The target is the ECF-subfamily RNA polymerase sigma-70 factor from Chitinophaga.

Target sequence: MDNSRINEDKFNRLFQSTKDRMHHFVWKLVRNETDTQDIIQNCYLRLWQNIAKVHEEEDIAPLLFTYARNLVIDHWRKTAGRQAPLTAEEETLGAPEQDHLEYKECLQQLETGIAQLPAKRKHIFKLVKEQGLSHKTVAEQLGISPATVEKQIVLSLRFLRKELGR

Starting minibinder: MSEEDEYAEELRRRLDEFVEEYLEFLRKYKGVSDEEIEELRKSVESIKEEFAGSRLEGFLEYVKEGFDALVEFLRRFRRRR

Backbone model:
């Protein structure tokens, strides 16, 4: 059993089931799209870093709010005194009409990270992670060793972790 | 009436709006009863009163405790008491 694949599938399911609500509620607190995206990306990076400990059977909203709490507080502390005019402007705009766009942007950032993988590595990553093929099957189809497939998957996950952690 | 204090008041308004909207989400989409919603609201209000009159840093501590109360409530609700 490949624990790395199990964790990646678990992360993807949790991400898809929570991303809209996380964006909506973080936006309500920070009222700035760029800062909202930054906080959300860091929340999901932390989810990824801890994914092995996560019990998918349990509602993960409490865990995600724990990650978001410190990031929101840090954001508010950093913006104290600087954001008063922007805050007032954001209040008058007030509308959450950007929720669906911001959700699509979070999803697109993960997809953009995958697209930035080198062509051969991206191909291997998609065969294993999107089509569900075993490392051995992918190795056979591409004429490479299973060890090479494993290495490329590990490198893909390291890259995605760095890109999403920004 | 410092800029920091005015900002803390704005953050209090945002937090109040967040809390009310999240409580409505729990009631509407997670099946949390009106009694459970009121229990959570009272818990958040109790923490808010504890930090009443606090400046920005005191308010930020209230936010930390409010999130912790929310997290504990969601864990209890998940277990279906």
């Amino acid at each position: 059993m490949d624990n790395s694949r199990i964790n990646e599938d678990k992360f993807n399911r949790l991400f898809q089931s929570t991303k809209d609500r996380m964006h909506h509620f973080v936006w309500k607190l920070v009222r700035n799209e760029t800062d909202t995206q930054d906080i959300i990306q860091n929340c999901y990076l932390r989810l990824w870093q801890n994914i092995a400990k996560v019990h998918e059977e349990e509602d993960i909203a409490p865990l995600l709010f724990t990650y978001a709490r410190n990031l929101v507080i840090d954001h508010w502390r950093k913006t104290a005194g600087r954001q008063a005019p922007l805050t007032a402007e954001e209040e008058t705009l007030g509308a959450p009409e950007q929720d669906h766009l911001e959700y699509k942007e979070c999803l697109q950032q993960l997809e953009t990270g995958i697209a930035q993988l080198p062509a051969k590595r991206k191909h291997i990553f998609k065969l294993v992670k999107e089509q569900g093929l075993s490392h051995k099957t992918v190795a056979e189809q591409l004429g490479i060793s299973p060890a090479t497939v494993e290495k490329q998957i590990v490198l893909s996950l390291r890259f995605l972790r760095k890109e999403l952690g920004r | 009436m410092s800029e920091e204090d005015e900002y803390a008041e704005e953050l209090r308004r945002r937090l109040d709006e967040f809390v009310e909207e999240y409580l409505e989400f729990l009631r509407k989409y997670k099946g949390v009863s009106d009694e459970e919603i009121e229990e959570l609201r009272k818990s958040v209000e109790s923490i808010k009163e504890e930090f009443a009159g606090s400046r920005l840093e005191g308010f930020l501590e209230y936010v930390k405790e409010g999130f912790d109360a929310l997290v504990e409530f969601l864990r209890r609700f998940r277990r279906r008491r």

All structures and binding changes described here were computed, and none was confirmed by measurement.

## Variant 1: L11N

L11N was predicted to bind worse than the starting design. In binder helix 1, L11 had rested against target W76, whereas the asparagine variant could not be placed reliably. A small polar amide probably made a poor partner for the indole ring.

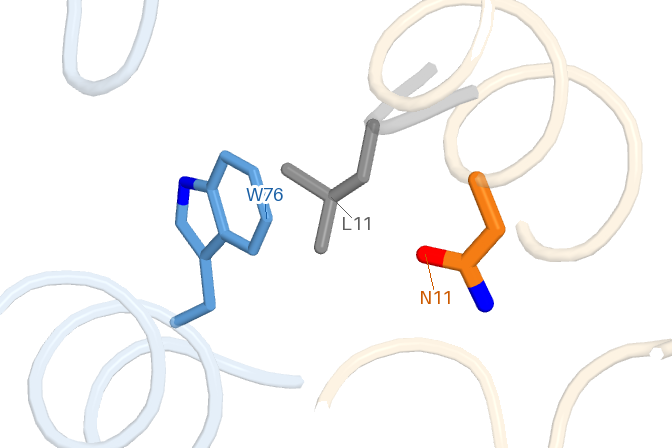
L11N overlaid on the earlier pose, with the old side chain gray, the new one orange and target W76 blue. Dashes in these pictures mark polar contacts in a single prediction; the text goes by what most predictions agree on, which may be fewer bonds.

## Variant 2: L11F

L11F was predicted to bind better and became the current lead. Phenylalanine kept target W76 and also reached T79 and L86, suggesting that its ring covered more of this surface. Nearby, binder Y7 gave up target W76 and its hydrogen bond to T79, bonding instead to the backbone of target Q83 and A84.

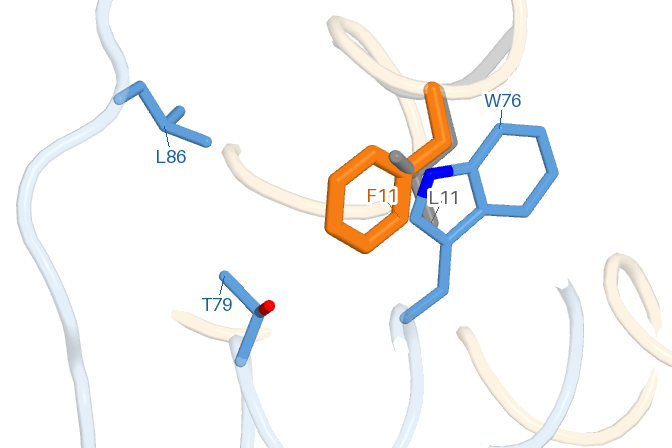
L11F with target W76, T79 and L86.

## Variant 3: E21D

With E21D, predicted binding was about the same, so the lead stood. The shorter acid in helix 1 retained the hydrogen bond to target H24 and still lay against K28, though without the salt bridge. New contacts elsewhere, including binder F25 with target F25, may have compensated.

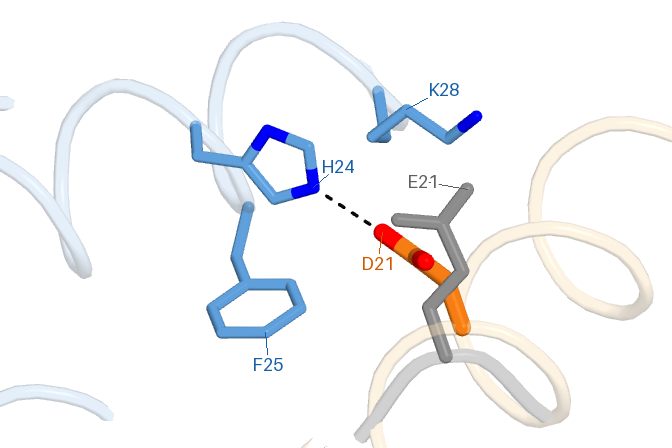
E21D with target H24, F25 and K28.

## Variant 4: E10K/F25E/L74E

E10K/F25E/L74E was predicted to bind far worse than the current lead and gave no dependable complex. Binder E10, F25 and L74 had touched target L86, R21 and P62, respectively. Replacing hydrophobic side chains with acids may have been costly, but the charge reversal at position 10 could also have contributed.

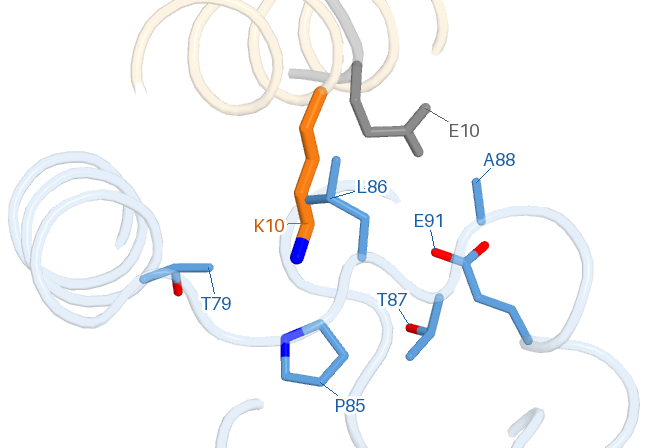
E10K overlaid on the earlier pose, near target T79, L86 and E91.

## Variant 5: F11G/Y22D/F59N

Predicted binding was also far worse for F11G/Y22D/F59N, whose placement was uncertain. Binder F11 and F59 had both contacted target W76, while binder Y22 had met target F25 and F65. Removing these rings probably stripped away much of the hydrophobic interface, although no single mutation could be blamed.

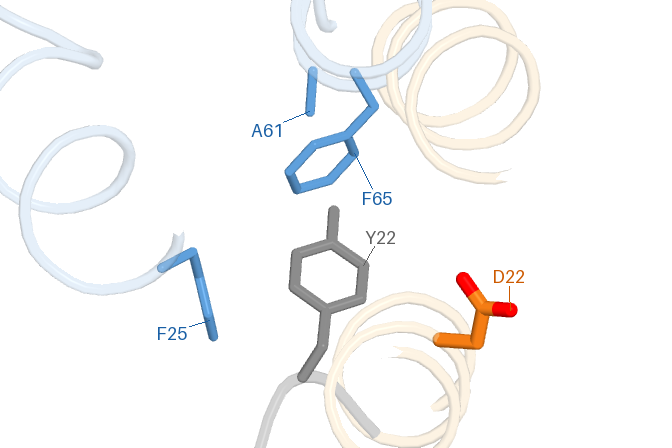
Y22D overlaid on the earlier pose, with target F25, A61 and F65.

## Variant 6: Y62A

Y62A was predicted to bind better and joined L11F in the current lead. Neither tyrosine nor alanine at this helix 3 position touched the target consistently, so the contacts did not explain the gain.

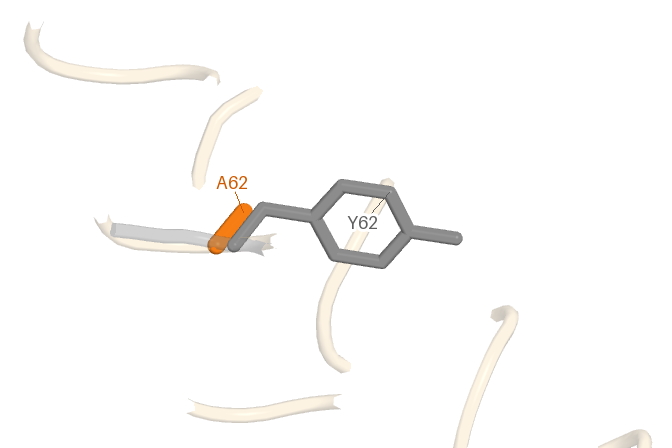
Y62A, with no target residue close enough to draw.

## Variant 7: Y22H

Y22H was predicted to bind far worse. The helix 1 tyrosine had lain against target F25 and F65, and with histidine no reliable pose emerged. The smaller, more polar ring probably suited these phenylalanines poorly.

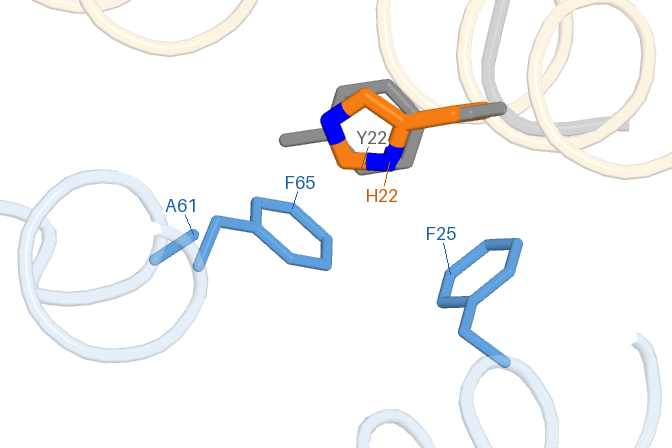
Y22H superimposed on the earlier pose, beside target F25, A61 and F65.

## Variant 8: Y22V

Far worse binding was predicted for Y22V too, again without a trustworthy pose. Valine is hydrophobic but short, and probably could not reach target F25 and F65. Together with histidine, it suggested that this site needed tyrosine's broad ring and reach.

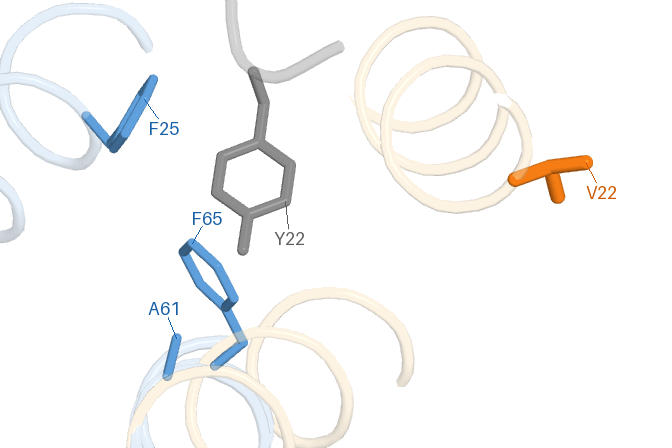
Y22V superimposed on the earlier pose, beside target F25, A61 and F65.

## Variant 9: E21D/G66L/R75E

E21D/G66L/R75E was predicted to bind better, and all three mutations were carried forward. Binder D21 preserved the hydrogen bond to target H24 and the salt bridge to K28. In helix 3, position 66 remained without lasting target contact and position 75 stayed against target P62, while binder F67 shifted from target F65 to L29. E21D alone had been neutral on an earlier lead, pointing to the other mutations or the combination, but the contacts offered no clear cause.

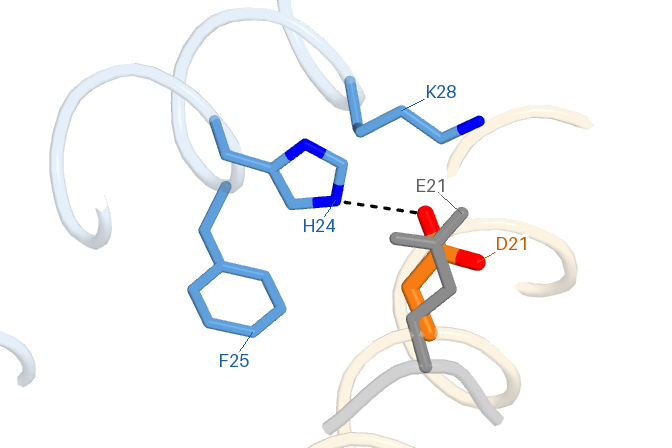
E21D beside target H24, F25 and K28.

## Variant 10: R14L

R14L was predicted to bind far worse, and its position on the target was unresolved. The helix 1 arginine had hydrogen-bonded to the backbone of target L29 and V30 and leaned on L29 and R31. Leucine's side chain cannot donate hydrogen bonds, which likely removed an anchor.

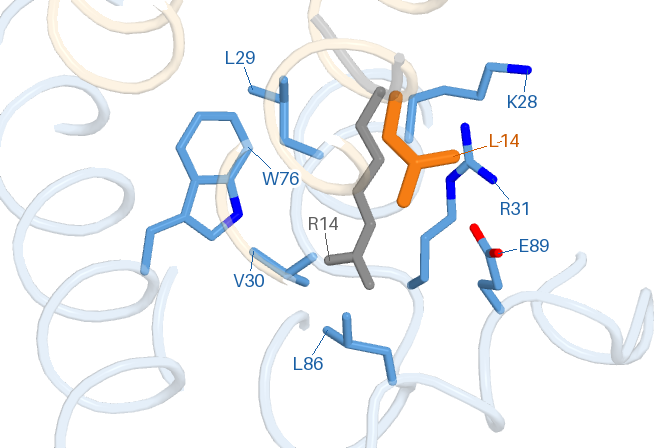
R14L overlaid on the earlier pose, near target L29, V30, R31 and L86.

## Variant 11: A69L

A69L left predicted binding essentially unchanged, and the lead stayed as it was. Neither side chain at this helix 3 position engaged the target steadily. Binder E3 and Y7 lost their contacts with target Q83, apparently at little cost.

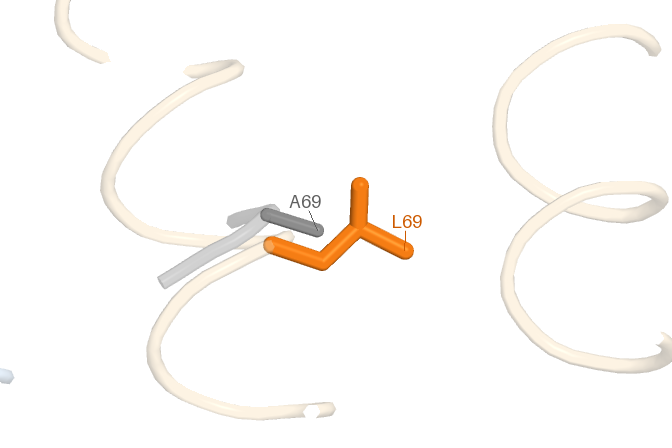
A69L, with no target residue near enough to show.

## Variant 12: E10Y

For E10Y, predicted binding was far worse. The helix 1 glutamate had rested on target L86, but tyrosine only grazed target R31. Binder Y7 also lost target L86, and binder E3 its hydrogen bond to target Q83. The bulky ring may have unsettled the fit against this target loop.

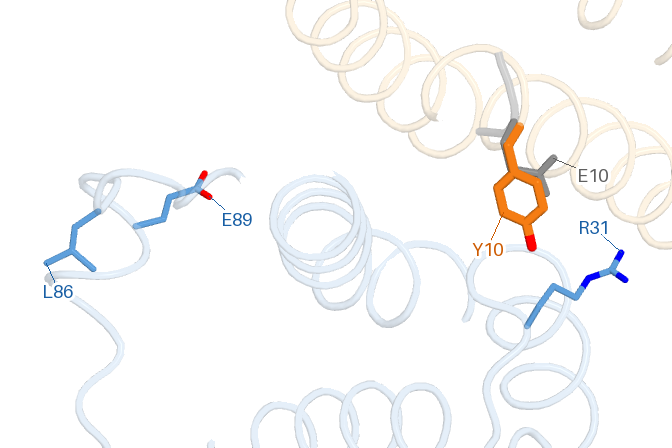
E10Y with target R31, L86 and E89.

## Variant 13: E57S/L60R/K64R

E57S/L60R/K64R was predicted to bind far worse and yielded no reliable complex. In helix 3, E57 had formed a salt bridge with target R77, L60 had sat against target I73, W76 and R77, and K64 against target R69 and I73. Losing the acid and putting a positive charge on a hydrophobic patch beside target R77 were plausible causes, though neither was tested alone.

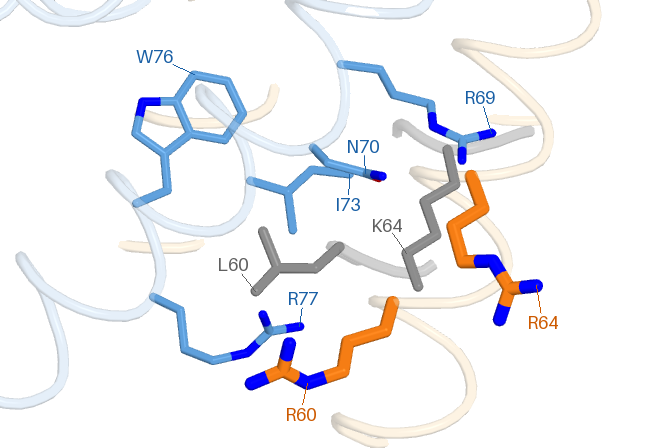
L60R/K64R overlaid on the earlier pose, with target R69, I73, W76 and R77.

## Variant 14: Y7Q/E17D/E57R

Y7Q/E17D/E57R was likewise predicted to bind far worse. Binder Y7 had spanned target T79, A80, Q83, A84 and L86, of which glutamine retained only A80. Binder D17 kept the salt bridge to target R31 but lost that to K28, and binder R57 no longer paired with target R77, possibly through charge repulsion. Any of these losses could have mattered.

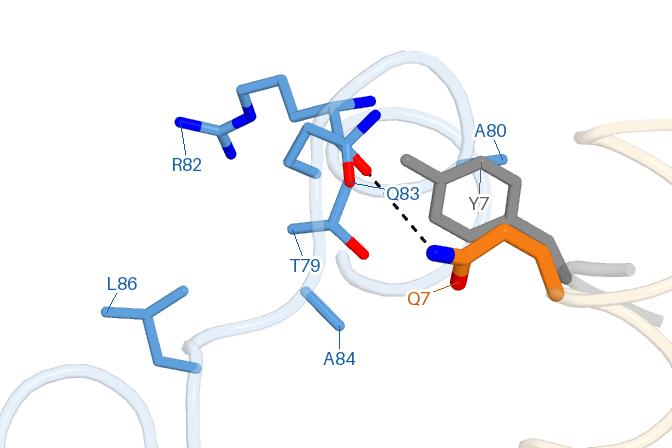
Y7Q with target T79, A80, Q83, A84 and L86.

## Variant 15: F51Y/A69L/R78N

F51Y/A69L/R78N was predicted to bind better and became the current lead. Near the end of helix 3, R78 had contacted target E58 and D59, forming a salt bridge with E58; asparagine instead hydrogen-bonded to the D59 backbone. Binder positions 51, in helix 2, and 69 had no persistent target contact before or after. The new bond may have helped, but only A69L had been tried alone, with little effect.

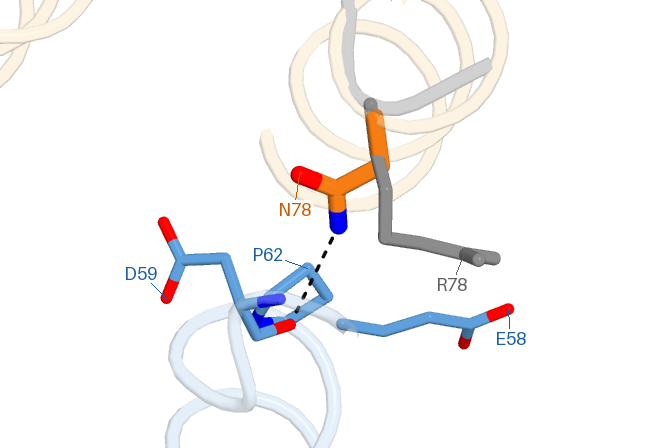
R78N with target E58, D59 and P62.

## Variant 16: F11M

F11M was predicted to bind worse. Methionine held target W76 but lost T79 and L86, and binder Y7 lost its hydrogen bonds to the backbone of target Q83 and A84. This resembled the pattern with leucine, suggesting that the phenyl ring helped hold the target loop in place.

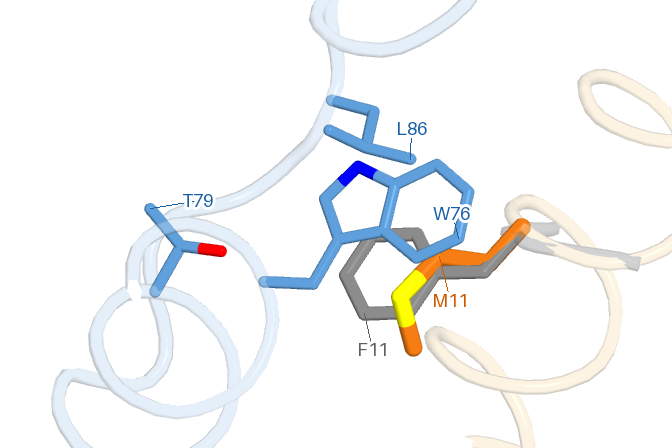
F11M with target W76, T79 and L86.

## Variant 17: E10D/F11W/L15M

E10D/F11W/L15M, all in helix 1, was predicted to bind far worse. Binder W11 touched target W76, T79 and A80, and M15 settled against target W76, which leucine had only brushed. However, binder positions 7, 10, 11 and 14 all lost interactions with target L86. Releasing that loop residue may have outweighed the new packing, though the mutations' separate effects were unknown.

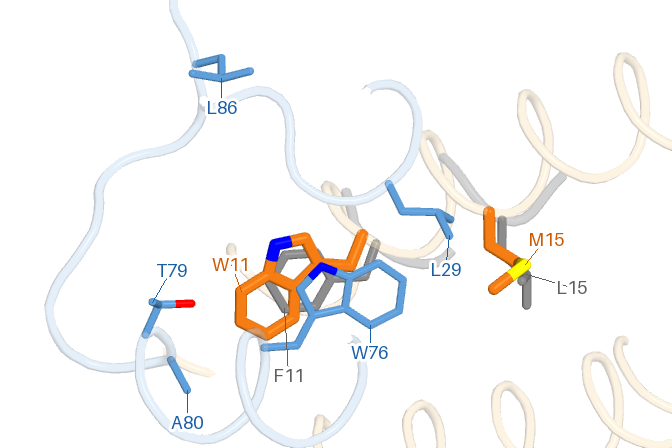
F11W/L15M with target L29, W76, T79, A80 and L86.

## Final design

The overall best was variant 15, which carried L11F/E21D/F51Y/Y62A/G66L/A69L/R75E/R78N and was predicted to bind far better than the start, with a confidently modelled interface.

Final sequence: MSEEDEYAEEFRRRLDEFVEDYLEFLRKYKGVSDEEIEELRKSVESIKEEYAGSRLEGFLEAVKELFDLLVEFLERFNRRR

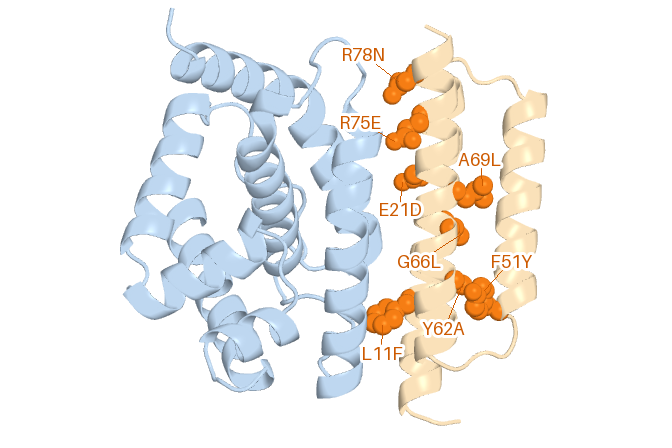
The final complex, with the target pale blue, the binder pale orange and side chains that differ from the start as orange spheres.

The predictions favored a hydrophobic face built from binder helices 1 and 3. The clearest preferences were phenylalanine at 11, against target W76, T79 and L86, and tyrosine at 22, against target F65. Binder F18 covered target F25 and L29, while binder F59, L60 and V63 covered the patch around target I73 and W76, though none of these was mutated alone.

Around that face, the predictions favored arginine at 14 for hydrogen bonds to the target backbone, and glutamate at 10 beside target L86. Less direct evidence supported binder Y7 along the same loop, E17 opposite target K28 and R31, E57 opposite target R77, and N78 at the backbone of target D59. Either acid served at binder position 21. Away from the interface, alanine was preferred to tyrosine at 62.

The changes to avoid, according to the predictions, were smaller or more polar side chains at 11 and 22, loss of the arginine at 14, and mutations that released target L86. Combined variants also argued against placing charges on the hydrophobic face or a positive residue opposite target R77.